Shaping a nanobody against an ABM domain

An aspartate on one helix of the target, an ABM domain-containing protein from Verrucomicrobiota, stood out in the site addressed here. It carried a negative charge right beside a patch of leucines, and side chains from both the first and third binding loops (CDR1 and CDR3) of the starting nanobody gathered around it.

Target sequence: MSQPAVSIHPYFKVHPGKLEAARALLPKFVEKTTSEPGCVFYEFTIHGDVVFCREAYTNAEGALAHLQNVGDILAEMLKLSDLIRLELHGPEQELEKLQGPLADLKPEWFVYETGLRK

Starting nanobody: QVQLVESGGGLVQAGGSLRLSCAASERSFGLYAMGWFRQAPGKEREFVAAISGSGSSTDYADSVKGRFTISRDNNKNTISLQMNSLKPEDTAVYYCAASLFNLGTRSAESVDHWGQGTQVTVSS

Here is the predicted structure of the unmutated complex.
Amino acid sequence: MSQPAVSIHPYFKVHPGKLEAARALLPKFVEKTTSEPGCVFYEFTIHGDVVFCREAYTNAEGALAHLQNVGDILAEMLKLSDLIRLELHGPEQELEKLQGPLADLKPEWFVYETGLRK
Amino acid sequence: QVQLVESGGGLVQAGGSLRLSCAASERSFGLYAMGWFRQAPGKEREFVAAISGSGSSTDYADSVKGRFTISRDNNKNTISLQMNSLKPEDTAVYYCAASLFNLGTRSAESVDHWGQGTQVTVSS
């Protein structure tokens, strides 16, 4: 990868009593994502009733392809939770491509500054 | 940002068919659950049909089930409503609707973007 990844960091606050149902969706997200050539990594973590995803894509096109690919499962997740925070991290040029398509999600934008990848 | 434009409305005899189309201006069209609502004079806007962003899941109002078919073509950024066996009570302005990721709302309040509407008139 010749540039920093575009990463997505959603925080799903699960509704009372819905954690088991939300957890059941996570393997379905992973299964659907397996076929995406633009996915760099895709990992769910849980803190109490908050489900978080560590996910990265080679570029903006990969991030958009992912959201389209899992959109139906995401709709099911949003019946069980609230998206209380969404962060988009990456090179400025890639994030600019996402500002229009993702505006309705009201993400926080974090422009790449510096980093290391091994 | 999403602009929705309907077409295909008109006047048709009872028992006839029409096909409505809705074109979207946004390249992330597949992120939106899409649908059709309708409004007859003096009535509230009511749900007709919805389709998921991928096209894999559909929902229909009981009054149109079996007669109307919603479909989408994400390569062309369009959705369509095939309306068969039309009845005078189907007369209404039909509105294209978009909701980000949200399939399941039959409520107008959850729609993020509306089209301008197209008139469908079914004569007896």

All structures and binding effects described here were computed, not measured. Residues are numbered sequentially along each chain rather than by an antibody scheme.

That aspartate, target D104, formed hydrogen bonds with binder Y32 and H113 and lay close to binder L100 and D112. Binder L31 rested against target L67 and Q68, and binder F101 against target L74 and L105. The CDR2 serines S52, S54 and S56 hydrogen-bonded to target D72. Each round altered the best design so far, called the parent, and was judged against it.

1. The first round combined G30D in CDR1 with D112N in CDR3. Binder G30 had only grazed target Q68, while D112 had sat near the like charge of target D104. The pair was predicted to boost binding and became the parent. D30 lay against Q68 and hydrogen-bonded to it, and N112 settled against D104. An amide keeps the size of aspartate without its charge, so relief of repulsion may have helped, as may the new hydrogen bond; their shares could not be separated.

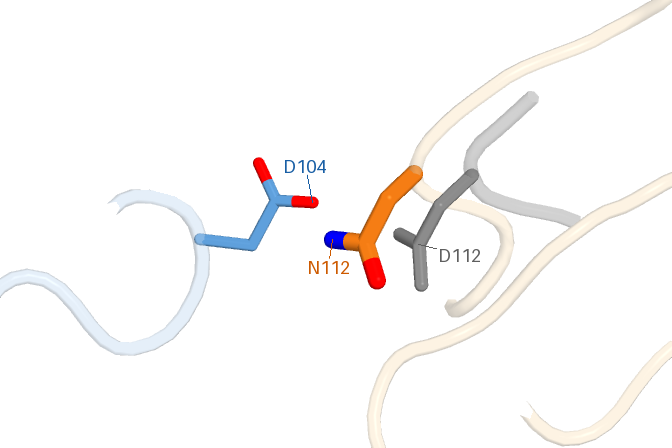
D112N beside target D104, with the old side chain in gray, the new one in orange and the target in blue. Only one of the repeated predictions is pictured each time, with dashes for its possible hydrogen bonds; a bond that most other predictions lack is treated as absent in the text.

2. The change L31V shortened the CDR1 leucine that lay against target L67 and Q68. Predicted binding was much weaker, and L31 was retained. The variant could not be placed on the target with confidence. Valine is also hydrophobic, but it branches closer to the backbone and probably could not reach the surface that leucine covered.

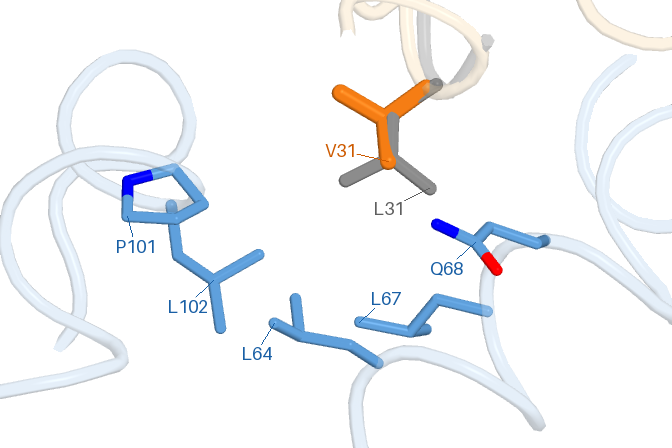
L31V, overlaid on the parent's pose, with target L64, L67, Q68, P101 and L102.

3. In CDR3, H113L replaced a histidine that both touched target D104 and hydrogen-bonded to it. This was predicted to be severely damaging, so the parent stood. No reliable binding arrangement emerged. A leucine side chain cannot donate a hydrogen bond, and it likely deprived the carboxylate of a polar partner.

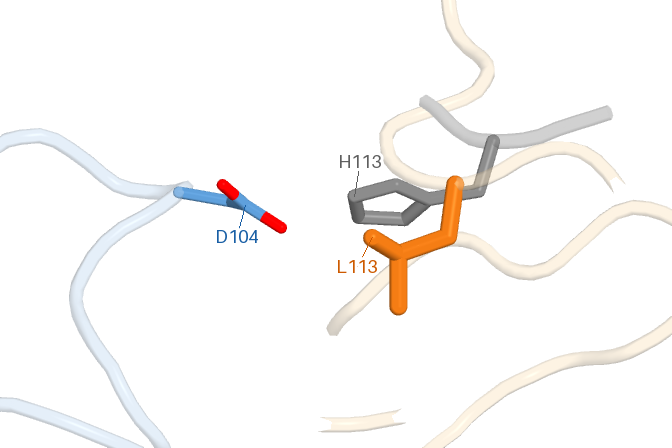
H113L next to target D104.

4. Y32V in CDR1 was paired with S52P in CDR2. The tyrosine had leaned on target D104 and hydrogen-bonded to it, whereas the serine, in this parent, only brushed target D72. The changes were predicted to diminish binding greatly and were dropped. The modelled complex was too uncertain to show new contacts. Loss of the tyrosine's ring and hydroxyl was one plausible cause, and distortion of CDR2 by proline another.

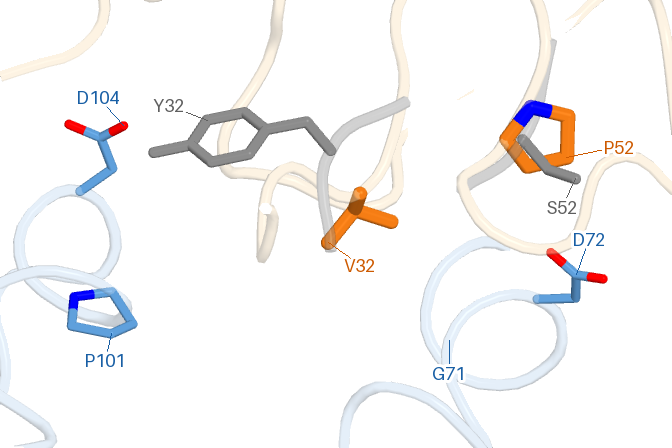
Y32V and S52P, superimposed on the parent's pose, with target G71, D72, P101 and D104.

5. S52G and S54P both fell in CDR2, where S52 made marginal contact with target D72 and S54 hydrogen-bonded to it. Predicted binding was weaker, and both serines stayed. The nanobody's position was poorly defined. Proline removed a bonding hydroxyl and restricts the backbone, while glycine loosens it, so either could have unsettled the loop.

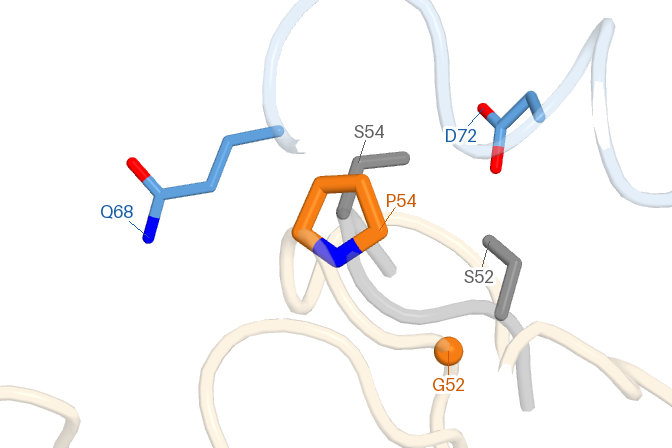
S54P and S52G near target Q68 and D72.

6. F101E and L103F were made together in CDR3. Binder F101 had nestled among target L67, L74 and L105, and binder L103 had scarcely reached target A75. A large loss of binding was predicted, and neither change was kept. No trustworthy pose was found. Burying a carboxylate among leucines is costly, which made F101E the likelier cause, although the bulkier residue at 103 could have contributed.

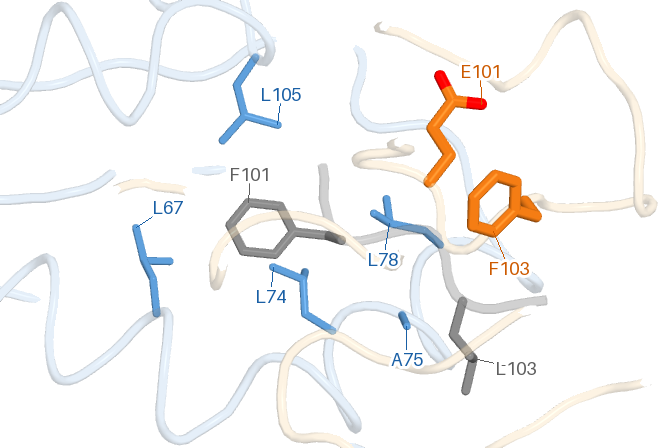
F101E and L103F, laid over the parent's pose, with target L67, L74, A75, L78 and L105.

7. N102Y exchanged a CDR3 asparagine that only skimmed target L78. The change was predicted to be advantageous and was carried forward. The tyrosine lay across target A75, L78 and K79, neighbors on one face of a helix. Its broad ring probably covered nonpolar surface, perhaps including the hydrocarbon stem of the lysine, that the small amide had left open.

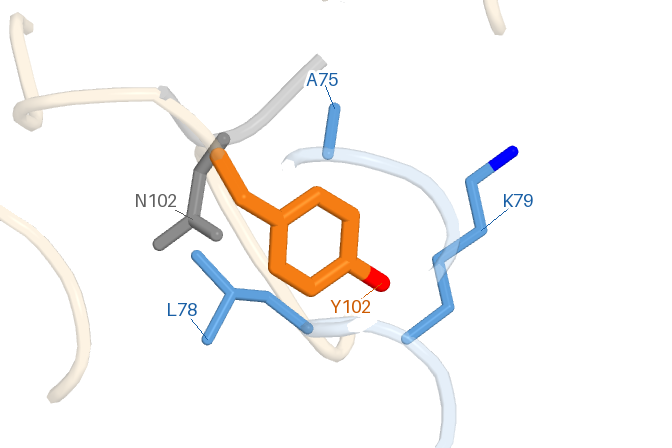
N102Y with target A75, L78 and K79.

8. This round joined F101L to N112D. The binder's phenylalanine had contacted target L67, L74 and L105, and its asparagine had rested on target D104. Predicted binding was far weaker, leaving the parent in place. Binder L101 still met L74 and L105 but lost L67, and D112 again set a negative charge beside D104. Thinner packing and repulsion were both reasonable explanations, and this round alone could not distinguish them.

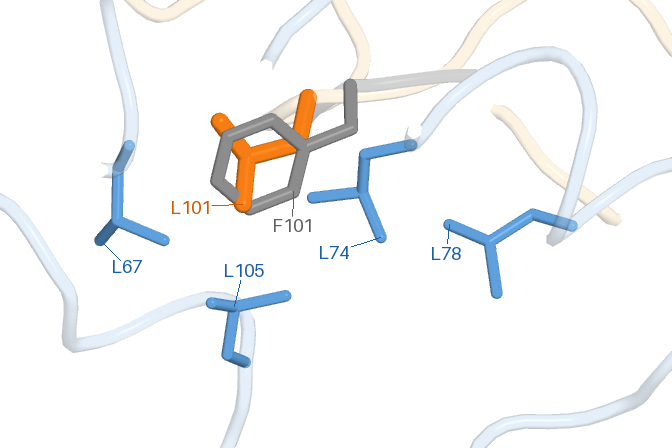
F101L among target L67, L74, L78 and L105.

9. L31V was tried alongside N112L, altering the binder residues that met target L67 and Q68 and target D104, respectively. The combination was predicted to be highly damaging and was discarded. It gave no dependable model of the complex. Since L31V alone had done comparable harm, little could be learned about leucine at 112 except that it offered no rescue.

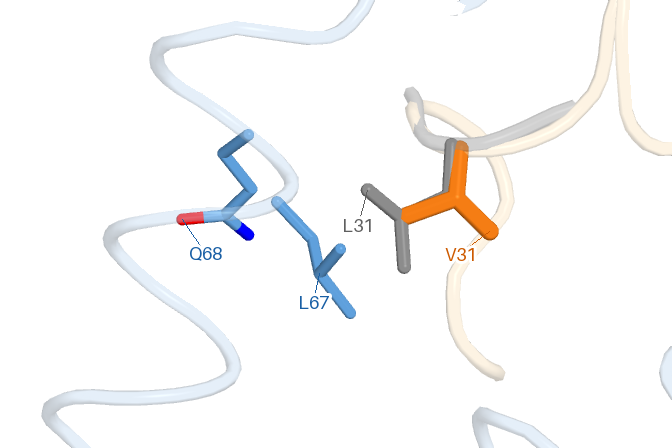
L31V, placed on the parent's pose, with target L67 and Q68.

10. R27Y in CDR1 accompanied Y102E in CDR3. Binder R27 had no consistent partner, while Y102 covered target A75, L78 and K79. The changes were predicted to diminish binding sharply, and the parent was kept. Y27 picked up contacts with target G100 and P101, but E102 managed only a light touch on A75. Losing the aromatic cover on that helix probably outweighed anything gained in CDR1.

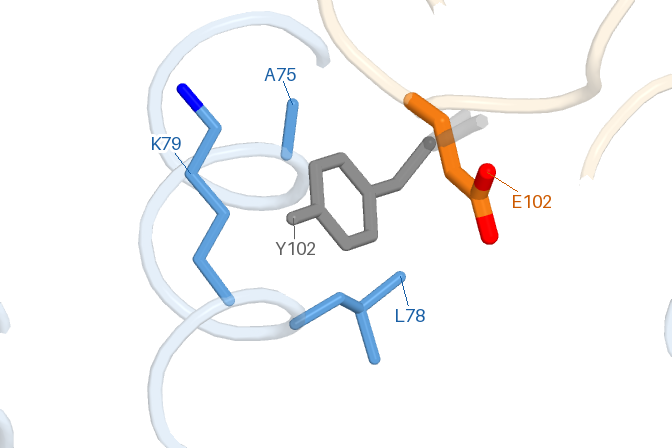
Y102E facing target A75, L78 and K79.

11. F101L was next made alone, replacing the ring that sat against target L67, L74 and L105. Predicted binding was weaker, so F101 remained. Of those partners the leucine held only L105, although binder S52 gained a hydrogen bond to target D72. Hydrophobicity alone seemed insufficient without the span of the ring. The loss was smaller than in round 8, on the same parent, which suggested that N112D had done additional harm there.

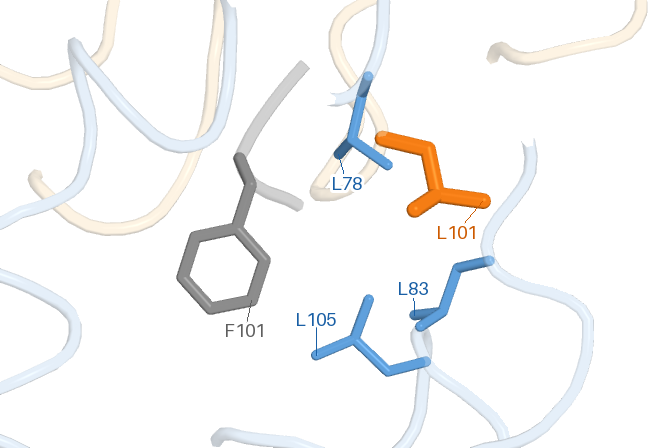
F101L, with the parent laid onto the variant's pose, near target L78, L83 and L105.

12. N112K put a positive charge in place of the binder asparagine that rested on target D104. The change was predicted to be damaging and was not adopted. The lysine hardly touched D104 and formed no salt bridge in the model. Opposite charges help most when geometry brings them together, and the compact, neutral amide apparently fitted better than this long, flexible chain.

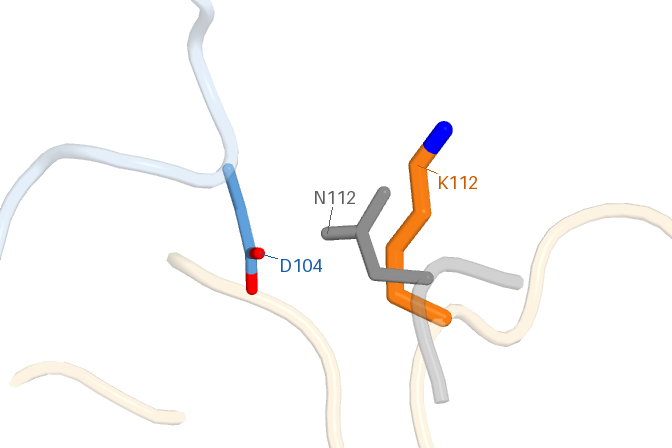
N112K beside target D104.

13. S56T in CDR2 was combined with L100A in CDR3. The serine had hydrogen-bonded to target D72, and the leucine had pressed against target L102, D104 and L105. Predicted binding fell steeply, and the parent was unchanged. The variant's placement was too doubtful to interpret. Threonine keeps a hydroxyl, whereas alanine gives up most of leucine's bulk, so lost packing was the more natural explanation, though neither change was tested alone.

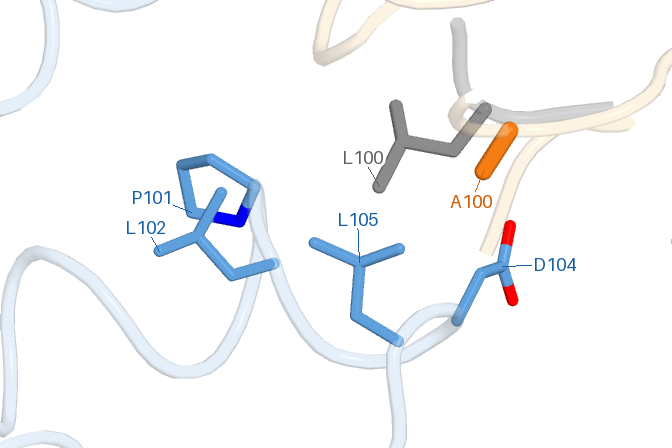
L100A, overlaid on the parent's pose, with target P101, L102, D104 and L105.

14. S28A in CDR1 came with L100I in CDR3. Binder S28 had lightly touched target P101, and binder L100 had contacted target L102, D104 and L105. Predicted binding was stronger, and this design became the parent. A28 remained at the fringe of P101. I100 kept D104 and L105 but not L102, while the neighboring binder F101 gained target L78. The branching of isoleucine may have nudged the loop into a better fit, but a contribution from S28A could not be excluded.

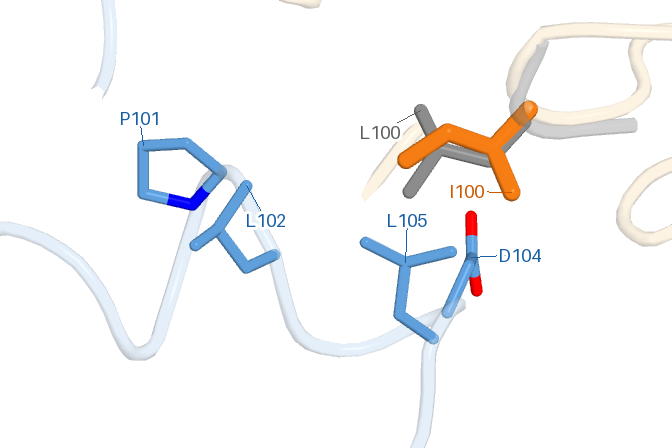
L100I with target P101, L102, D104 and L105.

15. R27Q in CDR1 and T105E in CDR3 altered binder residues that had no persistent contact with the target. They were predicted to be tolerated, with binding about the same, and the parent was retained. Neither new side chain found a steady partner, which probably explained why the shift toward negative charge mattered so little.

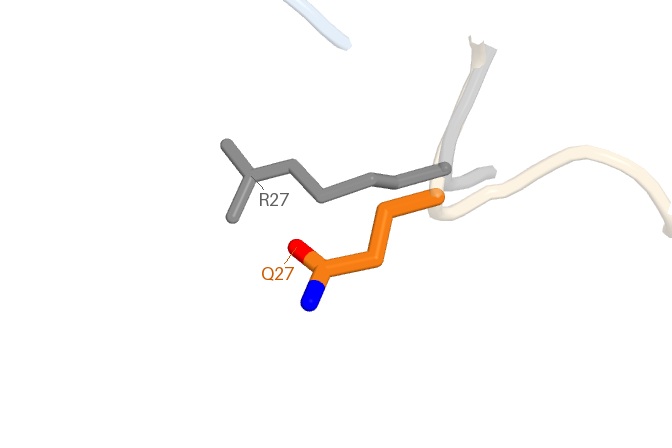
R27Q, with no target residue near enough to be drawn.

16. D30G was paired with Y102R. Binder D30 had lain against target Q68 and hydrogen-bonded to it, and Y102 had spanned target A75, L78 and K79. The pair was predicted to diminish binding and was set aside. G30 lost the hydrogen bond and nearly all contact with Q68, while R102 reached the same residues as the tyrosine. The missing bond could have been responsible, as could placing arginine beside the positive K79.

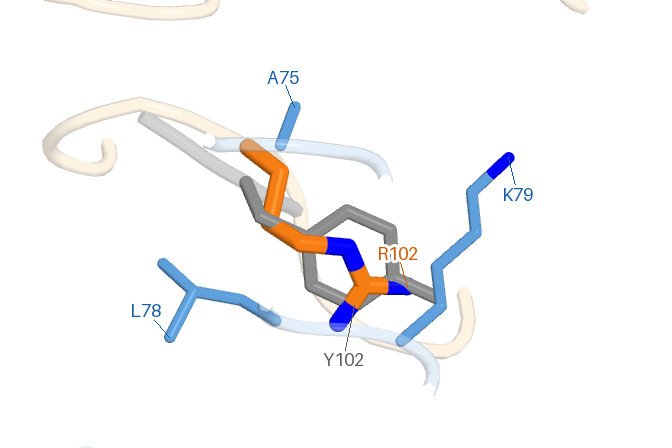
Y102R alongside target A75, L78 and K79.

The best design overall was the one from round 14, carrying S28A, G30D, L100I, N102Y and D112N. Its predicted binding was far stronger than that of the starting nanobody, although the modelled interface was only moderately confident.

Final nanobody: QVQLVESGGGLVQAGGSLRLSCAASERAFDLYAMGWFRQAPGKEREFVAAISGSGSSTDYADSVKGRFTISRDNNKNTISLQMNSLKPEDTAVYYCAASIFYLGTRSAESVNHWGQGTQVTVSS

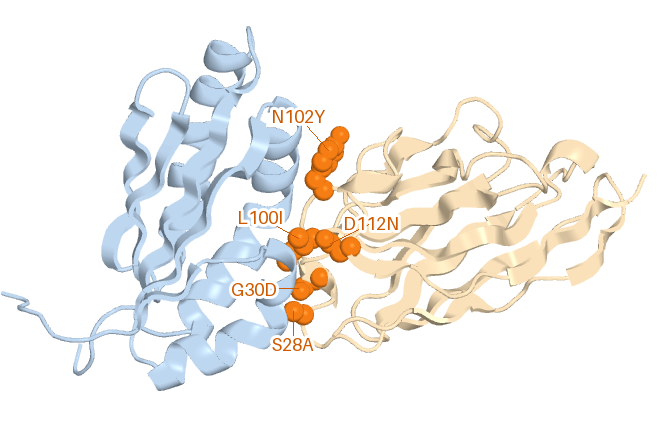
The final complex, with the target in pale blue, the nanobody in pale orange and side chains that differ from the start as orange spheres.

Taken together, the predictions favored a binder that covered the target's helical leucines with ample hydrophobic side chains. That meant leucine at binder position 31 against target L67 and Q68, isoleucine or leucine at 100 against target D104 and L105, phenylalanine at 101 across target L67, L74, L78 and L105, and tyrosine at 102 along target A75, L78 and K79. Around this core they favored polar partners: binder Y32 and H113 bonding to target D104 with a neutral N112 alongside, binder S54 and S56 bonding to target D72, and binder D30 bonding to target Q68. Several of these preferences, including those at 30, 32, 54, 56 and 100, rested only on paired changes.

The predictions argued against smaller side chains at binder 31 or 101, a nonpolar replacement at 113, and aspartate or lysine at 112. With less certainty, they also disfavored glutamate at 101 or 102, alanine at 100 and proline in CDR2. Binder positions 27 and 105, away from the main contacts, accepted the polar replacements tried with little predicted effect.